# Side chains at a minibinder interface

The target is a DUF3303 domain-containing protein from Saccharopolyspora shandongensis.

Target sequence: MLWYCRFKWHQHTRADDVRRRVLEQHEQRTDVAGKIKGWYNLAGGGAGFILLESDDPQQVSEILQPYMDLISWDVHVVYELSYQKAIEEFRKQLQANA

Starting binder sequence: SAEEERRRRFREEADALLAEARRLRENGASFAELNAFFERLWDFKDRFPGIFEELDVQISINAELGPYMQRLN

Computed backbone of the complex, before any changes:
Amino acid sequence: MLWYCRFKWHQHTRADDVRRRVLEQHEQRTDVAGKIKGWYNLAGGGAGFILLESDDPQQVSEILQPYMDLISWDVHVVYELSYQKAIEEFRKQLQANA
Amino acid sequence: SAEEERRRRFREEADALLAEARRLRENGASFAELNAFFERLWDFKDRFPGIFEELDVQISINAELGPYMQRLN
């Protein structure tokens, strides 16, 4: 299961507080790196998202909860599409509806 | 206390959202119904700042509805 985890800093969150927390969590949970399939920051800072792969909702919570004093999460289950597969699937769906 | 009352309201609304997510999946909800439901979830999150357990409500709802919504697409 692939999780889209959008983060947004609280109004008073400073970059060094986030950096420090990430390093602390890395030292405590070395298994997280393999679960992160993508990490994207807004170029302007203060927000972004990670793509997290896990079939265990409790593991998702354990990875994200340590940041709740600094950031807010919006979490969604997502699935990957390739452009090629999407085109093939849309053709099938429209033919079935015709 | 006011904080005890606030946390009681949080749990009541969280339980209602989780029950509604189950009903939406079981009854084959449309995209329109799901969109309205997720707007309720985001409103719920905004009304309970500082209660970190709201993240677990999001995760549970997405675990309940995510596979169904993927099949719907």

All structures and binding effects described here are computed predictions, and none has been measured.

## Along the target's strand

Round 1 swaps K45->R, F52->N and Q70->L in the binder. In simulations, this variant binds about as favorably as the starting sequence, which remains the working design. On helix 2, arginine keeps K45's salt bridge to target D74 and hydrogen bond to the target W73 backbone, but loses the bond to target S72. On helix 3, N52 gives up contact with target D69, while L70 reaches beyond target Y79 to M1 and V77. Gains and losses may cancel.

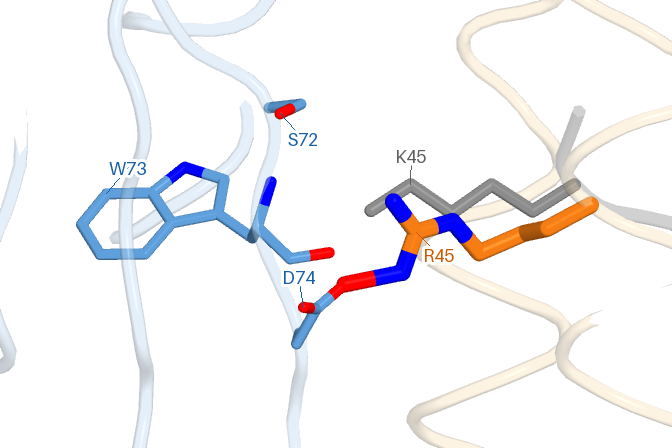
K45->R beside target S72, W73 and D74, with the old side chain gray, the new one orange and target residues blue. The close-ups each come from a single predicted structure, whose polar contacts are dashed; the discussion ignores those that don't recur across predictions.

Round 2 tries K45->H, Q70->Y and N73->L. Relative to the working design, these make a far poorer predicted binder. No reliable bound arrangement emerges, so the new contacts are unknown. Histidine is shorter than lysine and mostly uncharged, which plausibly costs the salt bridge to target D74.

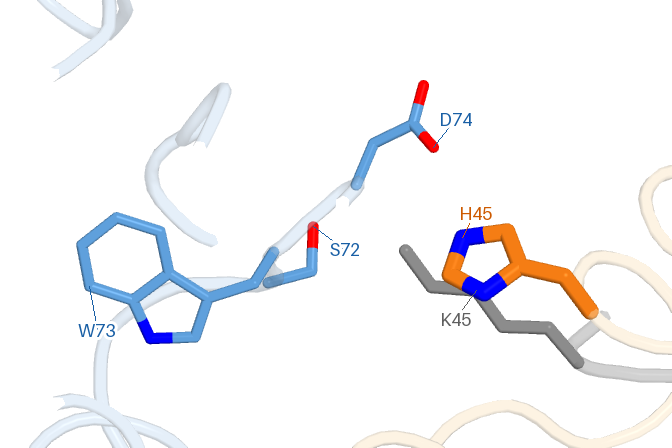
K45->H with target S72, W73 and D74.

## The start of helix 3 and its neighbors

Round 3 makes the swaps E53->V and E54->V, and the modelled hold on the target becomes much looser. Binder E53 only grazes target Q65, and E54 rests against target M68. The variant cannot be placed with confidence, and those modest contacts hardly explain so large a loss. Valine's weak preference for helices may unsettle helix 3.

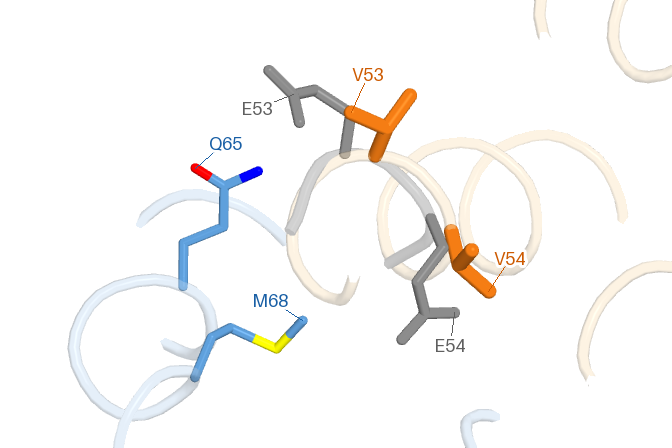
E54->V and E53->V near target Q65 and M68.

In round 4, the sequence containing K45->L, Q58->Y and I59->M is predicted to bind far more loosely. Its position on the target is uncertain. Besides removing the lysine's charge, it replaces binder Q58, which hydrogen-bonds to the backbone of target W73 and V75, and binder I59, which fits against target W3, P57, V60 and S61. Any of these could matter.

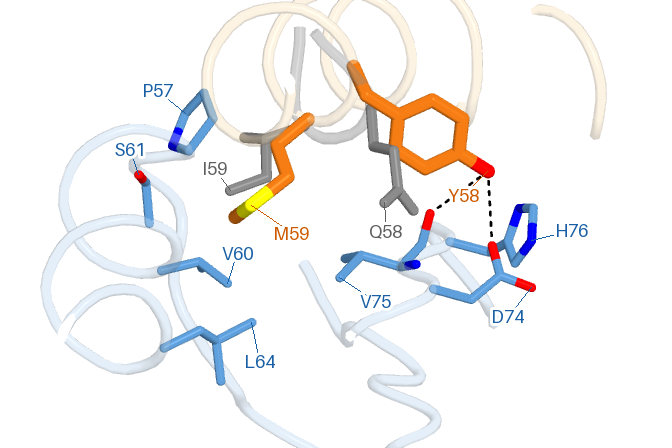
I59->M and Q58->Y with target P57, V60, S61, L64, D74, V75 and H76.

Round 5 combines K45->V, E54->Y and N73->D, and the simulated complex is much less favorable than the working design's. V45 makes no lasting contact with the target. Binder Y54 adds a hydrogen bond to the target W73 backbone, while binder Q58 loses its own and shifts toward target D74. Binder D73 bonds to target Y79, but binder F52 loses its backbone bond to target Q65. The new bonds apparently cannot replace the old network.

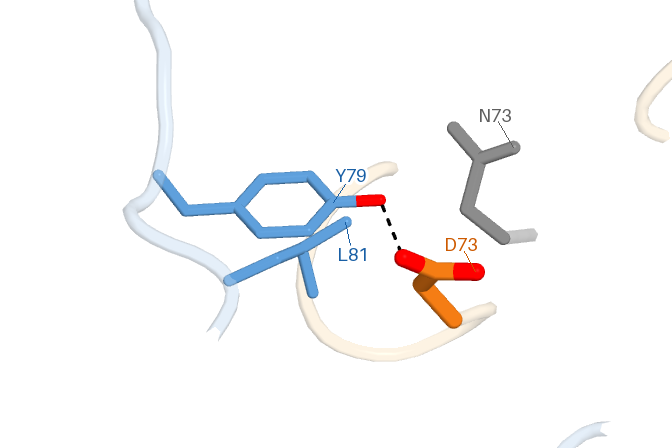
N73->D near target Y79 and L81.

Round 6 pairs K45->D with E53->L, making a far poorer predicted binder than the working design. No dependable complex is found. Aspartate would put a negative charge opposite target D74, so repulsion is a reasonable suspect, though the leucine's share is unknown.

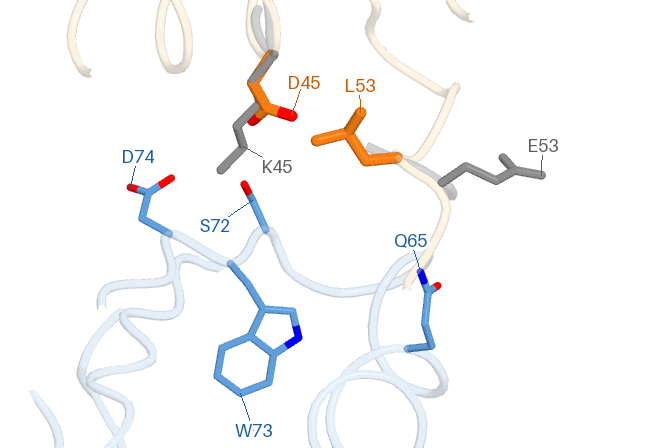
K45->D and E53->L, laid onto the earlier design's pose, with target Q65, S72, W73 and D74.

## The surfaces around target W3 and M68

Round 7 introduces F52->N, N62->W and N73->V, and the computed hold is looser. Binder N62, midway along helix 3, hydrogen-bonds to the backbone of target V75 and V77. Tryptophan keeps the V75 bond and lies against target W3, H76 and V77, but loses the V77 bond. Binder N52 again misses target D69, binder V73 loses a backbone bond to target Q93, and binder K45 lets go of target S72. The added packing seems too little to cover these losses.

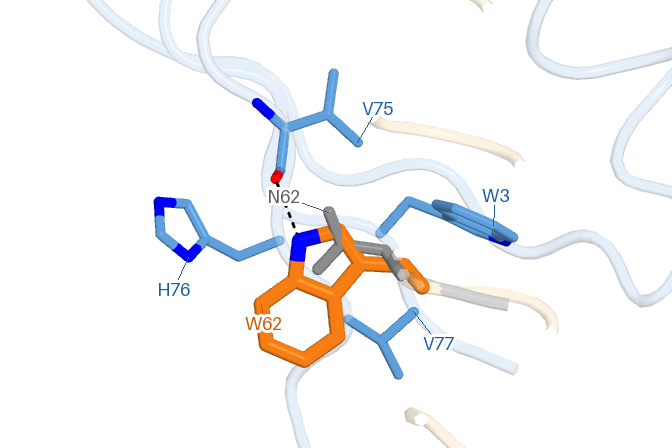
N62->W among target W3, V75, H76 and V77.

In round 8, the sequence containing W42->L, K45->S and N62->F is expected to bind much more loosely. It finds no convincing position on the target. Binder W42, on helix 2, normally covers target D74 and H76. Leucine offers less surface, serine has no charge, and phenylalanine's side chain cannot hydrogen-bond to the strand, so several supports may be weakened together.

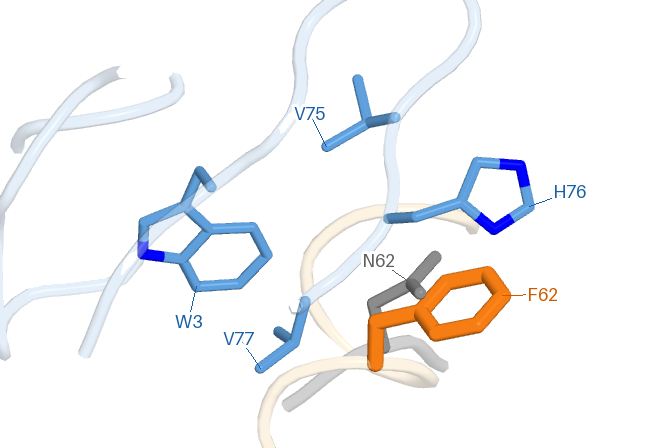
N62->F with target W3, V75, H76 and V77.

Round 9 tests K45->L with L55->Q, and in simulations the variant binds far less favorably than the working design. Binder L55 nestles among target L64, Q65, M68 and W73, a largely nonpolar patch that should suit leucine better than a polar amide. With the lysine also gone and no trustworthy structure, the two effects cannot be separated.

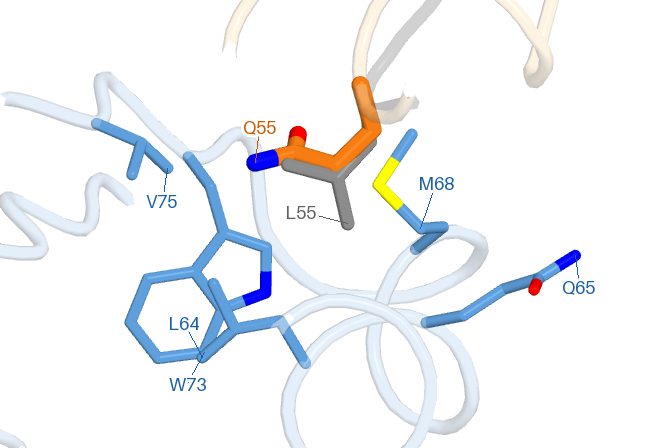
L55->Q with target L64, Q65, M68, W73 and V75.

Round 10 brings F52->Y, N62->L and Q70->L, which make a better predicted binder and together become the working design. Tyrosine preserves the backbone bond to target Q65 and the packing against target M68 and D69. L62 trades its backbone hydrogen bonds for contact with target W3, V75, H76 and V77, and L70 again spreads over target M1, V77 and Y79. Binder K45 loses target S72 but keeps its salt bridge. Broader nonpolar contact may explain the gain, though no single swap can claim it.

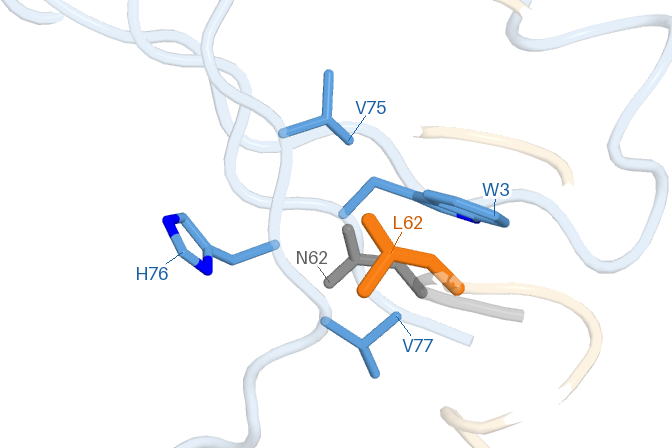
N62->L among target W3, V75, H76 and V77.

## Opposite target D74 and D69

Round 11 applies W42->H, K45->L and Q58->R to this new working design, and the modelled hold is much looser. Neither H42 nor L45 stays in touch with the target. R58 forms a salt bridge with target D74 but gives up glutamine's bonds to the backbone of target W73 and V75. Pairing that aspartate from another position is evidently not enough here.

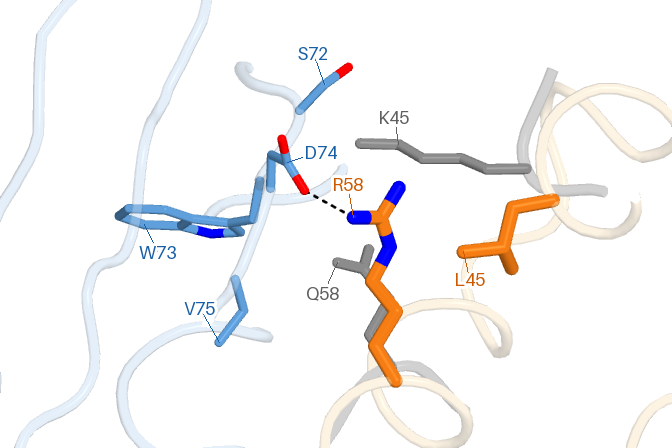
Q58->R and K45->L with target S72, W73, D74 and V75.

In round 12, the sequence containing L18->E, K45->P and Y52->E is predicted to bind far more loosely. Binder position 18, on helix 1, has no steady target contact either way, though a charge there could disturb the fold. Proline loses the lysine's contacts and may distort helix 2. E52 keeps the backbone bond to target Q65 but no longer lies against target M68 or D69.

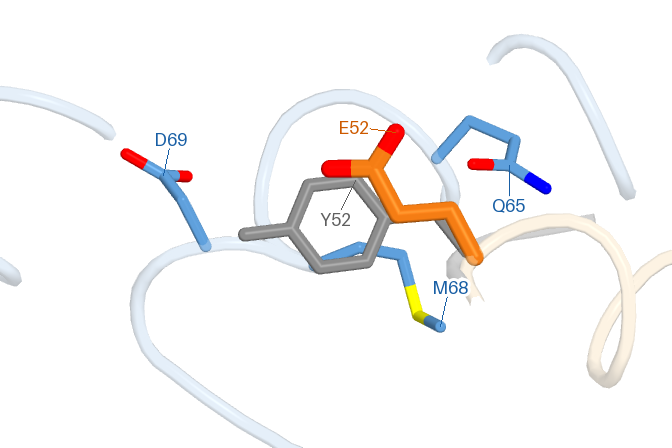
Y52->E near target Q65, M68 and D69.

Round 13 swaps Q58->H and N73->F, and the simulated variant binds much less favorably than the working design. Histidine keeps the bond to the target V75 backbone but loses the one to target W73, perhaps because a ring cannot mimic glutamine's flexible amide. In the binder's terminal loop, F73 still touches target Y79 but loses the hydrogen bond that asparagine makes to it in the working design.

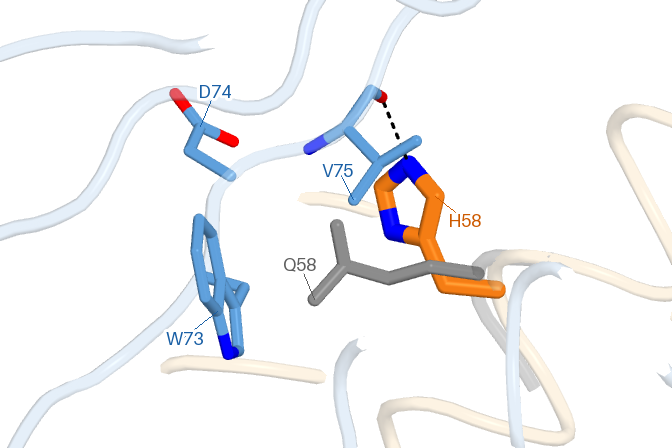
Q58->H with target W73, D74 and V75.

## Helix 3 and the target's strand

Round 14 pairs Y52->E with L62->M, making a poorer predicted binder than the working design. E52 touches target M68 but not D69, whose charge it shares. M62 retains target W3, V75 and H76 but loses V77, and binder D56 drops a hydrogen bond to target Q65. Thinner contact at both sites may be responsible.

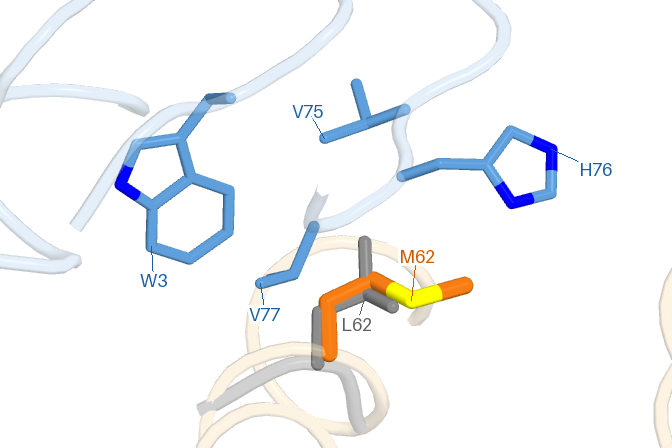
L62->M among target W3, V75, H76 and V77.

Round 15 makes the swaps Q58->E and P67->K, and the computed hold loosens. Glutamate resembles glutamine in shape, but it loses the bonds to the target backbone and brings a negative charge close to target D74. Binder P67 rests on target M1, whereas K67 only brushes it, and binder L70 loses M1 too. Both repulsion and lost packing could contribute.

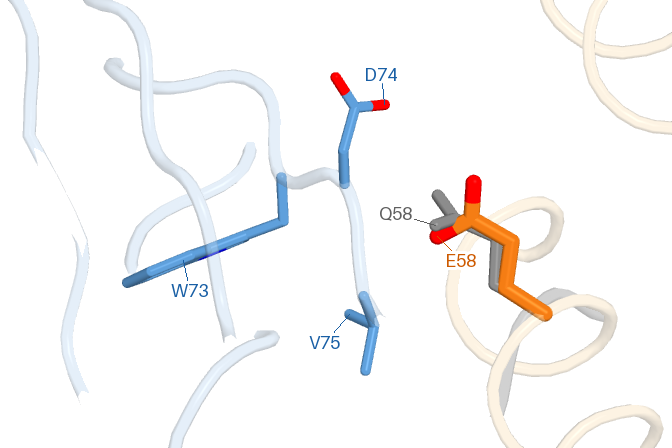
Q58->E with target W73, D74 and V75.

In round 16, the sequence containing W42->F and L62->N is predicted to bind more tightly and becomes the working design. Binder F42 covers target D74 and H76, where the tryptophan had come to touch only H76. Restoring N62 recovers the bonds to the backbone of target V75 and V77 while keeping contact with target W3, H76 and V77. This suggests that the gain in round 10 need not have come from L62.

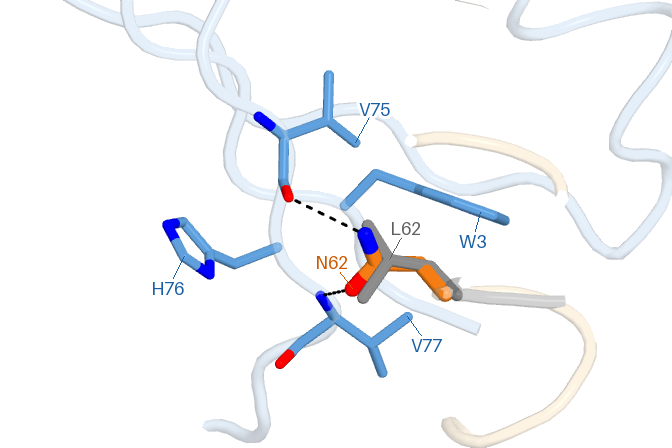
L62->N among target W3, V75, H76 and V77.

## The complete interface

The round 16 sequence is the best overall, carrying W42->F, F52->Y and Q70->L relative to the start. Its predicted binding is far better than the starting design's, and its interface is modelled with confidence.

Final binder sequence: SAEEERRRRFREEADALLAEARRLRENGASFAELNAFFERLFDFKDRFPGIYEELDVQISINAELGPYMLRLN

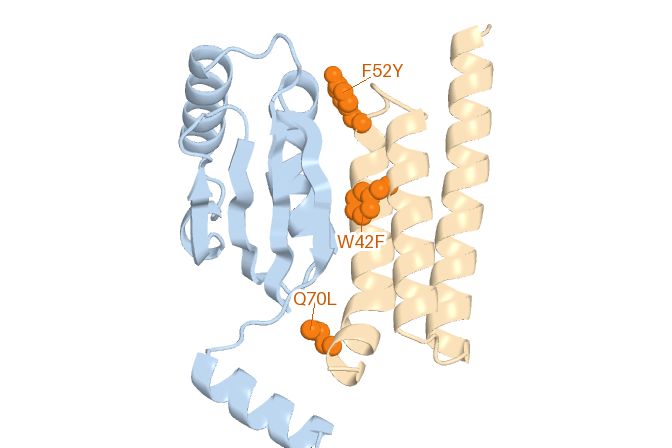
The final complex, with the target pale blue, the binder pale orange and side chains that differ from the start as orange spheres.

The predictions favor a binder that meets the target's strand from S72 to V77 with well-placed polar groups. Binder position 45 suits a long, positive side chain opposite target D74: lysine, or possibly arginine. Every other replacement there accompanies a large predicted loss, although always alongside other swaps. Amides at binder Q58 and N62 bond to the strand's backbone, with leucine also workable at 62.

Around those bonds, the models favor aromatic rings at binder 42, over target D74 and H76, and at binder 52, over target M68 and D69. The preferred design has nonpolar L55 and I59 against the target's helices and tryptophans, and L70 across target M1, V77 and Y79. Binder D56 bonds to target S61 and Q65, and binder N73 to target Y79.

The predictions argue against losing the positive charge at binder 45, placing acids near target D74 or D69, replacing binder Q58, and putting valines together at binder 53 and 54.